# Variants of a helical minibinder against a bacterial GNAT acetyltransferase

The target was a bacterial N-acetyltransferase of the GNAT family, whose members typically transfer acetyl groups from acetyl-CoA to amines.

Target sequence, possibly one domain of the protein: MFTRPAHLSDAAAIVEIYNREVTSGVATFDMVPRTVAEQTEWLRSHAGAFPCIVAVDGGAPDGGAPDDGAPDDGAPDDDPVSGWACLSRYRPRPAYSTSVEDSVYVHPDYQRRGVGDLLLGDLVAAGDNLGFHSVFARIAGEPGGDAAVSGEASIALHRKHGFELVGVEREVGRKFGRWLDVTLMQRLFVSGEQGGAAAQ

The site centred on two target segments, Gly48 to Pro51 and Asn129 to Phe132, which offered nonpolar surface and exposed backbone. Arg89 and Ser97 lay at one edge, and Pro5 and Asp122 at another. The binder, an 81-residue minibinder, met this surface with two helices.

Starting binder sequence: DPNEKNGDGLTDKEHQIKRLKNIIAREAAAEAQDKADAAAAKAAGEDDPESEGSKARRRKFGHDKWYYSYFKEQLQILEAR

Structure prediction before any mutation:
């Protein structure tokens, strides 16, 4: 199991994982499934200093061959995508530009196998290296509940990666005829704090 | 500092380019330091050029991950647009 940048050719695998949450889960408040074409355009527009990565079930590409960095215009990767994650803008106003939000999605068949840990670890390392000041997570769950919902596992995962609780937005969304809370968590990156200029 | 809060003066694209250039510059500086360390070790008759300092720098900047080739590609894409 390893991570790599998402390629445009991953759009079908990514959207399959994402749409399970759209139609059957609470990890996204989207309610209309994306098409492969829409996911491809999302990947194209999400590029730059906001990484999108996949976890792949298999050995490292080409048994340790050098990373060529080129866009994948050859044969598709045959190894299954077990999960994906990204950093996104926290909010549109310019004063927020130092902050990002993470999203992590794990294929149901790969849950409880360390895929989320691998994805989040690599993603927050990338955010720190890019000079962002902080990263937020918004974790949906049922009101007052904690143990039986995916929200508690995601909260524990983020806490393991140095995120701290900011608060709970009670009944902030509604899906499947039920009210949903959002737990807001945050990690402050220390590496840019003393250097100042790297974050600007 | 009210100017930093209200007026970084950069567009979203310019912010992204700055972040990508900074990470690439860190890689270049780390590589130059690695060459200096290797040259010093060779002159002293010491170990493998992959010193503990070199390994620590690579871990700090993600050198043992795909990050830097990815970010170089992303910079080229943004600057071409």
């Amino acid at each position: 199991m390893f991570t790599r940048p998402a390629h445009l050719s991953d759009a079908a695998a990514i959207v399959e994982i994402y749409n399970r949450e759209v139609t059957s889960g609470v990890a996204t408040f989207d309610m209309v499934p994306r098409t492969v074409a829409e996911q491809t355009e999302w990947l194209r527009s999400h590029a730059g200093a906001f990484p999108c990565i996949v976890a792949v079930d298999g050995g490292a590409p080409d048994g340790g061959a050098p990373d060529d960095g080129a866009p994948d215009d050859g044969a598709p990767d045959d190894d299954p995508v077990s999960g994906w994650a990204c950093l996104s803008r926290y909010r549109p106003r310019p004063a927020y530009s130092t902050s990002v939000e993470d999203s992590v999605y794990v294929h149901p068949d790969y849950q409880r196998r360390g895929v989320g840990d691998l994805l989040l670890g690599d993603l927050v390392a990338a955010g720190d290296n890019l000079g962002f000041h902080s990263v937020f997570a918004r974790i949906a769950g049922e009101p007052g509940g904690d143990a039986a919902v995916s929200g508690e596992a995601s909260i524990a995962l983020h806490r393991k990666h140095g995120f701290e609780l900011v608060g709970v937005e009670r009944e902030v969304g509604r899906k499947f005829g039920r009210w949903l809370d959002v737990t807001l968590m945050q990690r402050l990156f220390v590496s840019g704090e003393q250097g100042g200029a790297a974050a600007q | 500092d009210p100017n930093e809060k209200n007026g970084d003066g950069l567009t979203d694209k310019e912010h992204q380019i700055k972040r990508l250039k900074n990470i690439i510059a860190r890689e270049a500086a780390a590589e130059a330091q690695d060459k200096a360390d290797a040259a010093a070790a060779k002159a002293a008759g010491e170990d493998d050029p992959e010193s503990e300092g070199s390994k620590a720098r690579r871990r700090k900047f993600g050198h043992d991950k795909w990050y830097y080739s990815y970010f170089k590609e992303q910079l080229q894409i943004l600057e071409a647009r």

Every structure and outcome below was computed, and none came from a binding measurement.

## 1. K65G and E73I

With K65G and E73I together, the binder underperformed the starting design in silico. Neither Lys65 nor Glu73, both in binder helix 2, had held a lasting contact with the target, yet the variant could not be placed reliably. Lost contacts did not explain this. Glycine may have loosened the helix, but the two mutations were not tested separately.

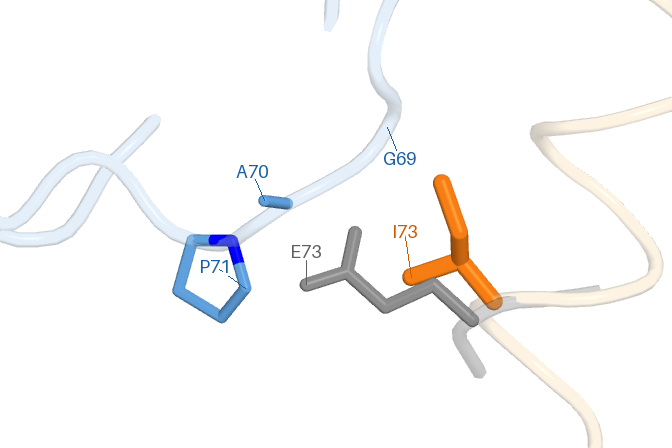
E73I overlaid on the earlier pose, with the old side chain in gray, the new one in orange, and target Gly69, Ala70 and Pro71 in blue. Dashes in these pictures mark polar contacts in a single prediction; the description keeps to bonds found in a majority of the models.

## 2. D12Q

D12Q was predicted to destabilize the complex severely. Asp12, in binder helix 1, had formed a salt bridge with target Arg89, and with glutamine there was no dependable binding mode. An amide can form hydrogen bonds but carries no charge, which suggested that the charge pairing mattered.

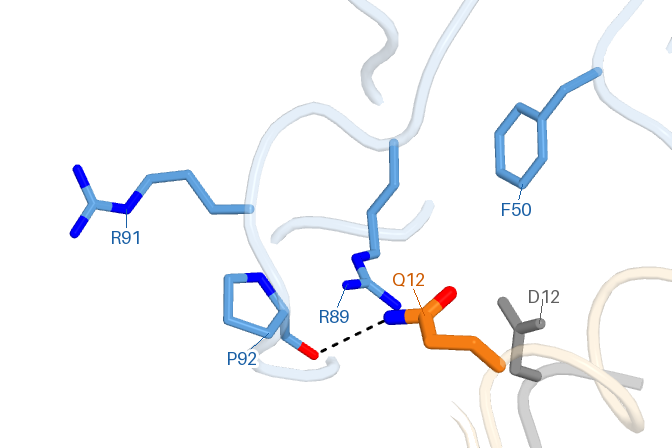
D12Q beside target Phe50, Arg89, Arg91 and Pro92.

## 3. R26Y and L78K

Combining R26Y with L78K gave a much poorer predicted binder. Arg26 in binder helix 1 had hydrogen-bonded to the backbone of target Asn129, while Leu78 in helix 2 had rested against target Gly48. The variant's placement was uncertain, and either the rigid ring or the newly positioned charge could have been responsible.

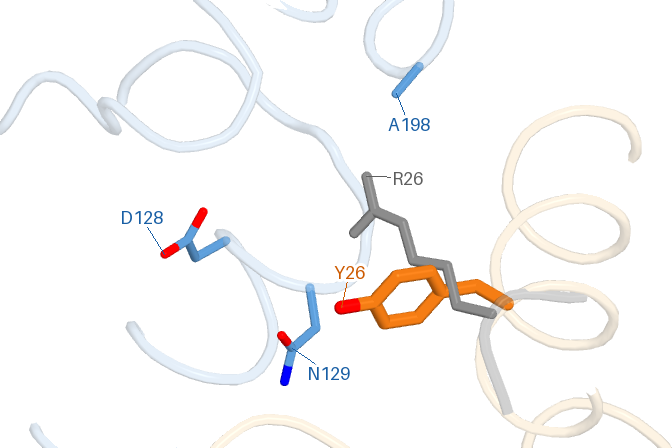
R26Y overlaid on the earlier pose, near target Asp128, Asn129 and Ala198.

## 4. Y70S

With Y70S, predicted affinity fell steeply. Tyr70 in binder helix 2 had lain against target Pro5 and Pro51, whereas the serine variant found no convincing position. Aromatic rings stack well against proline, and serine was probably too small to supply that surface.

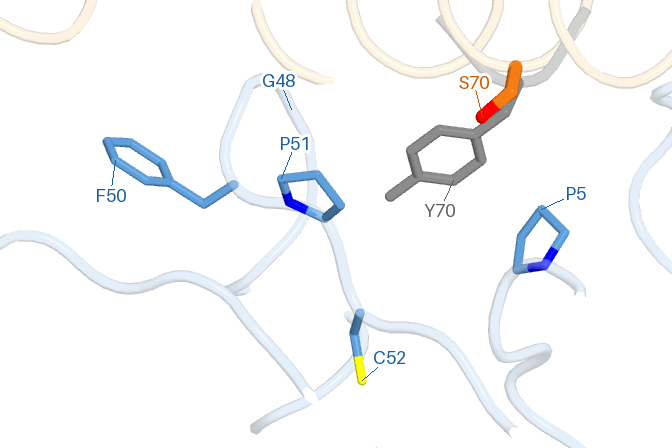
Y70S superimposed on the earlier pose, with target Pro5, Phe50 and Pro51.

## 5. Q16V and R19W

The pair Q16V and R19W, both in binder helix 1, was predicted to be very harmful. Gln16 had touched target Ala49 and Phe50 and hydrogen-bonded to the Ala49 backbone. Binder Arg19 had lain against target Ala49, Leu130 and Phe132, bonding to the backbone of Ser97, Leu130 and Gly131. No reliable complex emerged. Valine cannot make glutamine's side-chain bond and tryptophan may have been too bulky, but the blame could not be divided.

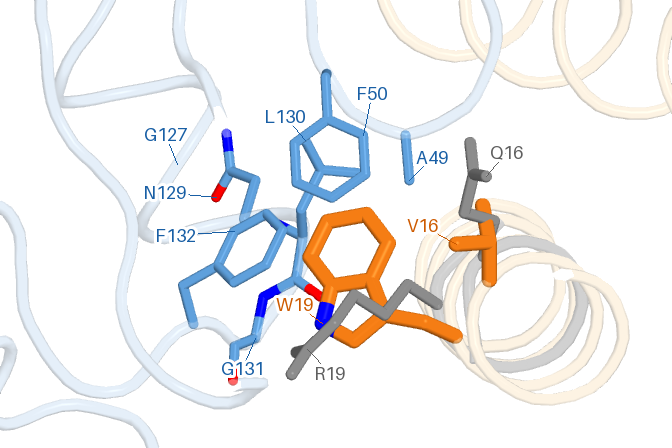
R19W and Q16V overlaid on the earlier pose, among target Ala49, Phe50, Leu130 and Phe132.

## 6. F71L

The F71L variant underperformed by a wide margin in silico. Phe71 in binder helix 2 had spanned target Pro51 and Leu130, and leucine left the binding mode unresolved. Since leucine is also hydrophobic, the ring's reach or flat shape seemed to matter.

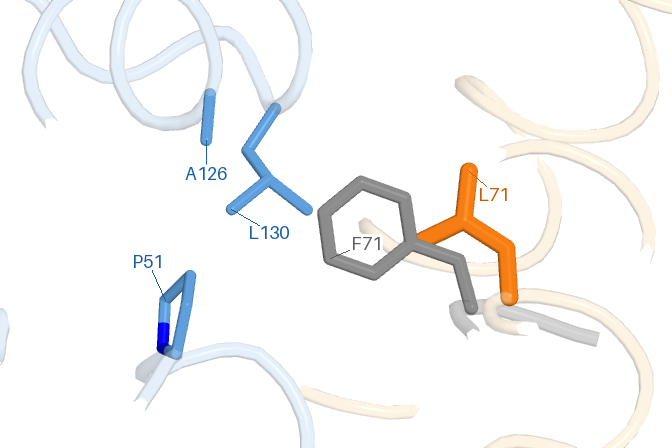
F71L laid over the earlier pose, with target Pro51, Ala126 and Leu130.

## 7. R19N

R19N caused a large fall in predicted affinity, leaving the start as the best design so far. The binder could no longer be positioned with confidence. Short, polar asparagine probably could neither reach arginine's backbone partners nor cover target Ala49, Leu130 and Phe132 as arginine's hydrocarbon stem had.

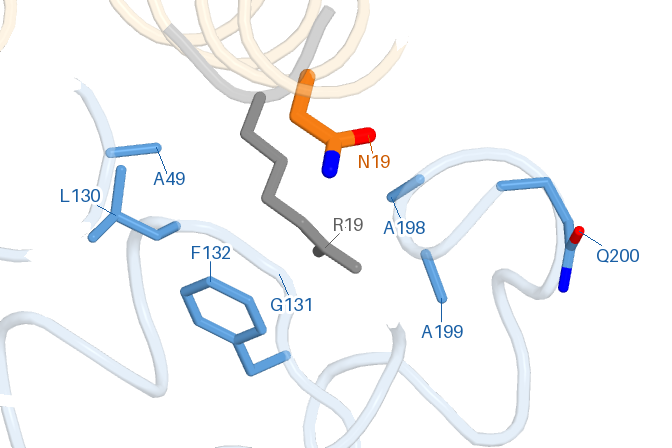
R19N overlaid on the earlier pose, near target Ala49, Leu130, Gly131 and Phe132.

## 8. R19L

R19L outperformed the start in silico and became the best design so far. Leucine gave up arginine's hydrogen bonds but nestled against target Ala49, Leu130, Gly131 and Phe132. The pose shifted, so that binder Asn6 bonded to target Ser97, and binder Asn22 to the backbone of target Asn129 and Leu130. Binder Tyr70 and Leu78 lost touch with target Pro51 and Gly48, respectively.

Taken with the asparagine and tryptophan variants, this suggested that the patch suited a medium-sized nonpolar side chain, with other binder residues supplying the hydrogen bonds.

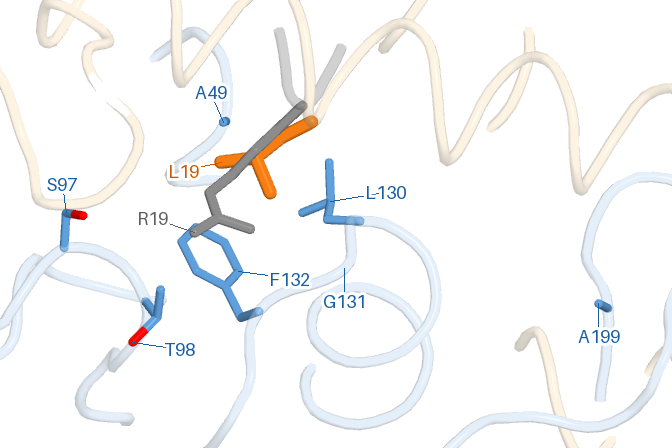
R19L among target Ala49, Ser97, Leu130, Gly131 and Phe132.

## 9. F71I

Added to the R19L design, F71I was predicted to be strongly destabilizing. Binder Phe71 had still contacted target Pro51 and Leu130, but isoleucine yielded no trustworthy pose. As in round 6, a branched aliphatic side chain appeared unable to stand in for the ring.

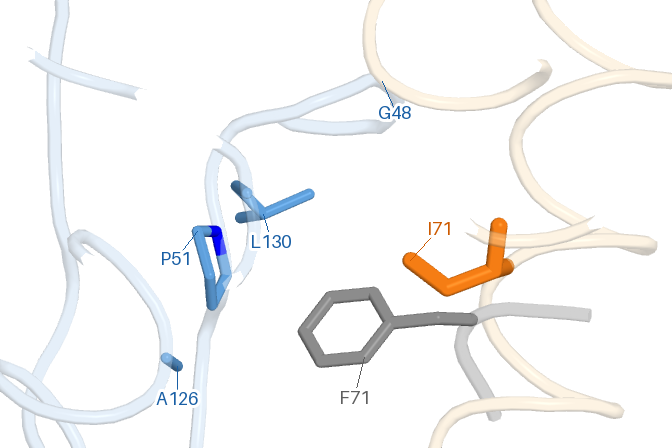
F71I with target Gly48, Pro51, Ala126 and Leu130.

## 10. I23G

After I23G, predicted affinity rose, and the mutation was carried forward with R19L. Ile23 in binder helix 1 had pressed against target Asn129 and Leu130, which glycine only grazed. Binder Glu27 gained a hydrogen bond to target Asn129, and binder Lys65 a salt bridge to target Asp122. Binder Trp66 exchanged packing against target Thr3 for a hydrogen bond, while binder Phe71 lost target Pro51.

Glycine usually costs helix stability, so the room it freed may have more than compensated by letting other side chains settle.

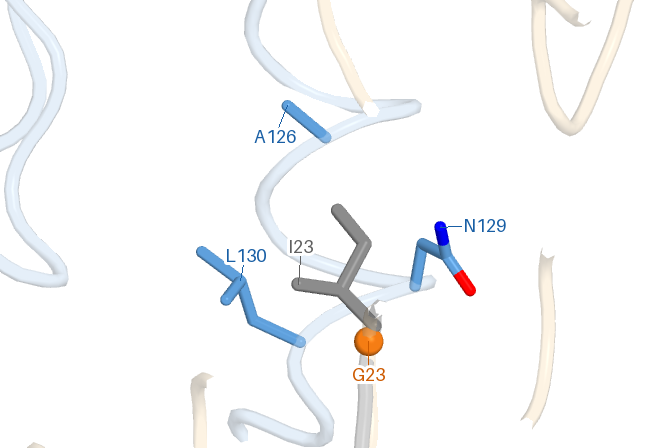
I23G opposite target Ala126, Asn129 and Leu130.

## 11. Q16D and Y67Q

Q16D with Y67Q made a poorer predicted binder than the best design so far. Binder Asp16 still touched target Ala49 and gained a salt bridge to Arg89, but lost the backbone bond and the Phe50 contact. Binder Asp12 also gained packing against that arginine.

In binder helix 2, Tyr67 had covered target Asp122, Ala125 and Ala126 and bonded to the Asp122 backbone. Glutamine kept only Ala126 and bonded to target Asn129. The new polar contacts apparently did not repay the losses, though neither mutation was isolated.

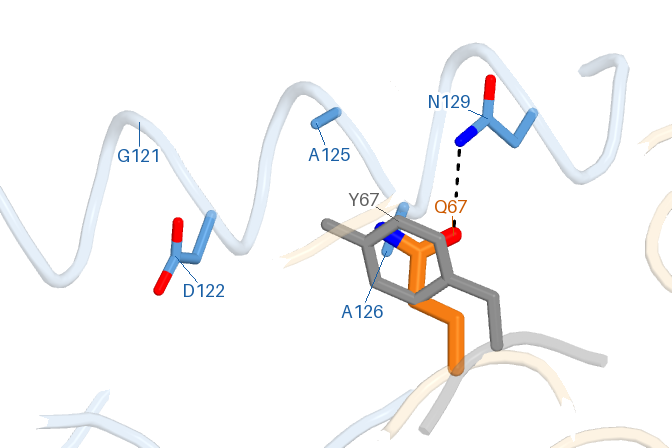
Y67Q alongside target Asp122, Ala125, Ala126 and Asn129.

## 12. K5V

K5V was predicted to be harmless, with no real gain, and was not kept. At this binder loop position, lysine and valine alike only brushed target Pro94, consistent with a side chain that contributed little to the interface.

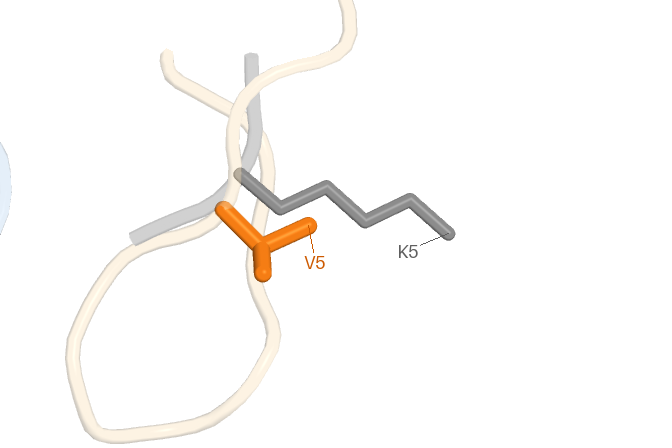
K5V, with no target residue near enough to be drawn.

## 13. E4W

E4W left predicted affinity about level and was set aside. Glu4, in a binder loop, had touched target Pro94. Tryptophan kept that contact, reached target Ser97 and bonded to the backbone of Pro92, while binder Asn22 gained packing against target Leu130. The extra contacts brought no clear benefit, perhaps because they lay mostly at a flexible edge.

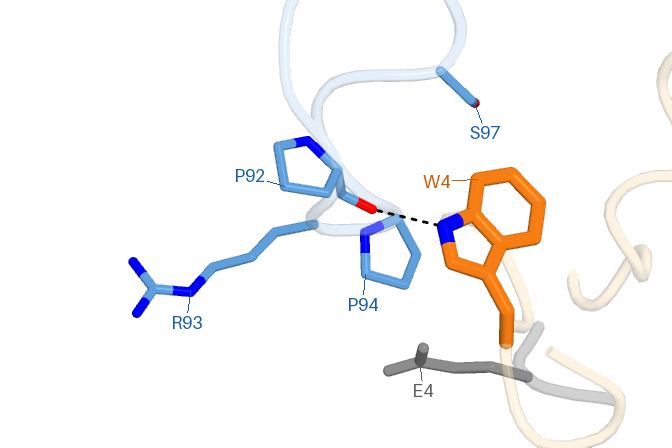
E4W beside target Pro92, Arg93, Pro94 and Ser97.

## 14. G23F and Q74N

Together, G23F and Q74N were predicted to destabilize the complex. Binder Phe23 restored packing against target Asn129 and Leu130, and Asn74 in helix 2 kept glutamine's contact and backbone bond with target Gly48.

The pose moved. Binder Leu19 lost target Ala49, binder Asn22 lost its bond to target Leu130, and binder Arg26 switched its backbone partner from target Asp128 to Asn129. Binder Phe71 regained target Pro51, and binder Arg81 bonded to the backbone of target Arg44. Crowding at position 23 would agree with round 10, but a cost from Q74N could not be excluded.

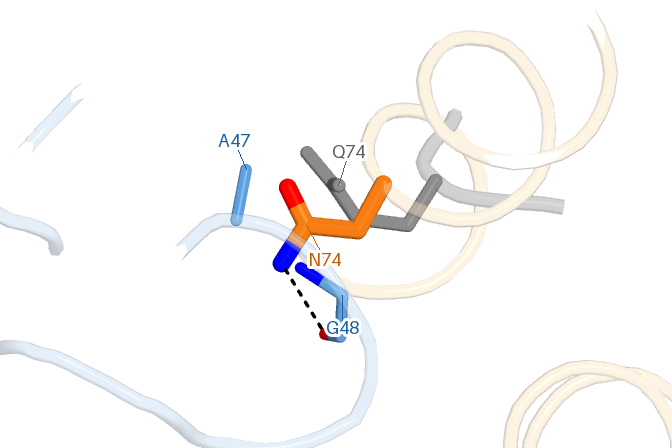
Q74N next to target Ala47 and Gly48.

## 15. Y67W

Y67W roughly matched the best design so far in silico and was not adopted. Tryptophan covered target Asp122, Ala125 and Ala126 as tyrosine had, without the backbone bond, and binder Trp66 regained packing against target Thr3. This suggested that aromatic coverage counted for more here than the hydroxyl.

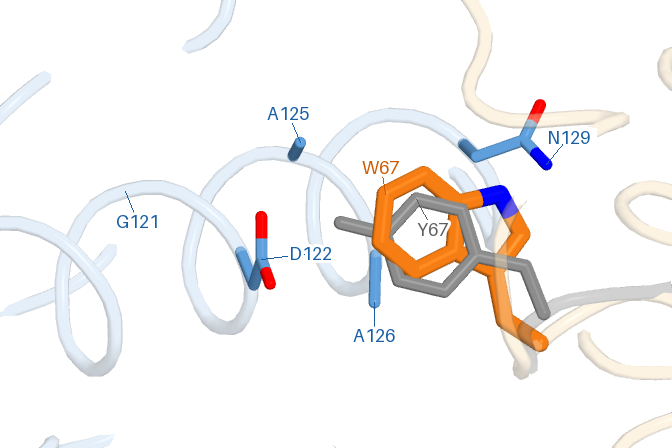
Y67W alongside target Asp122, Ala125 and Ala126.

## 16. E31I

E31I was predicted to be helpful and joined R19L and I23G. Neither glutamate nor isoleucine at this position in binder helix 1 contacted the target consistently, so local contacts did not explain the gain.

The pose shifted, bringing binder Asn22 against target Leu130, binder Lys35 against target Pro66, and binder Gly23 into a backbone-to-backbone hydrogen bond with target Asn129. Binder Phe61 left Asn129, and the Lys65 salt bridge and Trp66 hydrogen bond from round 10 disappeared. The effect may have been indirect, through the seating of the helices.

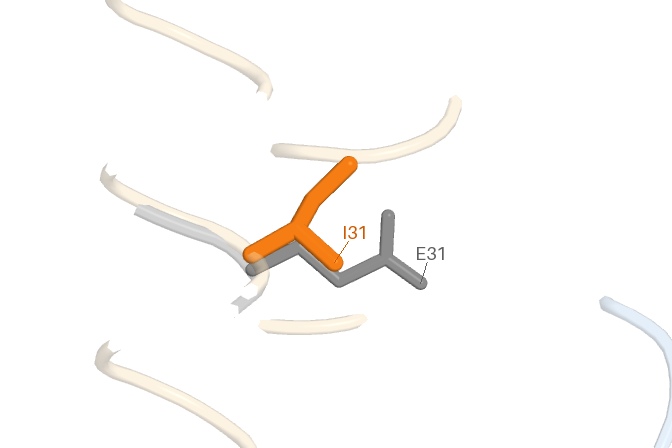
E31I, with the old binder overlaid on the new pose and no target residue close enough to show.

## 17. R26K and L78V

R26K and L78V together gave a better predicted binder, and both were kept. Binder Lys26 stayed against target Asn129 but lacked arginine's bonds to the backbone of Asp128 and Ser191. Binder Val78 skimmed target Gly48, where leucine no longer had a lasting contact. Nearby, binder Ile77 settled against target Ala47 and binder Arg81 bonded to its backbone. A closer fit at the end of helix 2 may have helped, but neither mutation could be credited alone.

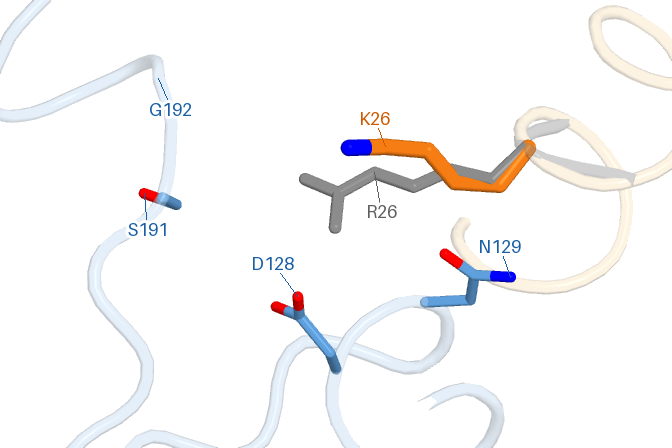
R26K near target Asp128, Asn129, Ser191 and Gly192.

## The best design overall

The round 17 design carried R19L, I23G, R26K, E31I and L78V. It far outperformed the start in silico, and its interface was modelled with confidence.

Final binder sequence: DPNEKNGDGLTDKEHQIKLLKNGIAKEAAAIAQDKADAAAAKAAGEDDPESEGSKARRRKFGHDKWYYSYFKEQLQIVEAR

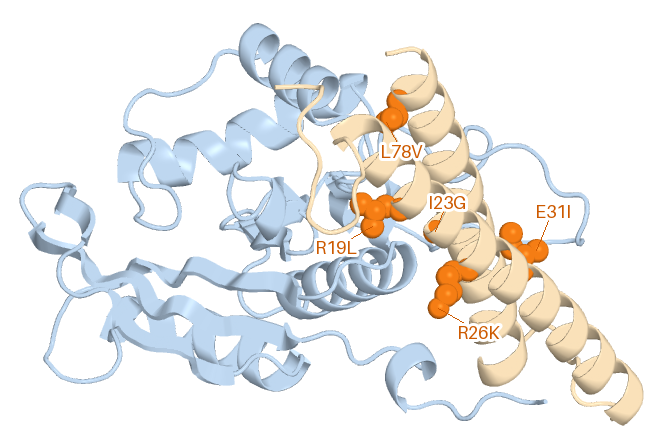
The whole final complex, with the target in pale blue, the binder in pale orange, and side chains that differ from the start as orange spheres.

## What this target wants from a binder

On binder helix 1, the predictions favored a negative charge at position 12 facing target Arg89, and leucine at 19 against target Ala49, Leu130 and Phe132. They also favored minimal bulk at 23, beside target Asn129. Binder Gln16, Asn22 and, on helix 2, Gln74 supplied amides that bonded to exposed target backbone, although none was mutated alone.

On helix 2, the predictions favored aromatic rings, with Tyr70 against target Pro5 and Pro51, and Phe71 against target Leu130. Binder position 67 accepted tyrosine or tryptophan while it faced target Asp122, although in the final complex Tyr67 had moved to target Thr3, Pro5 and Ile53. Binder Ile31 was favored without touching the target, and Lys26 and Val78 were supported only as a pair.

The clearest changes to avoid, by these predictions, were neutralizing binder position 12, placing a short polar residue at 19 or 70, and replacing the ring at 71 with a branched aliphatic side chain. Extra contacts from the binder's N-terminal loop offered no clear predicted advantage.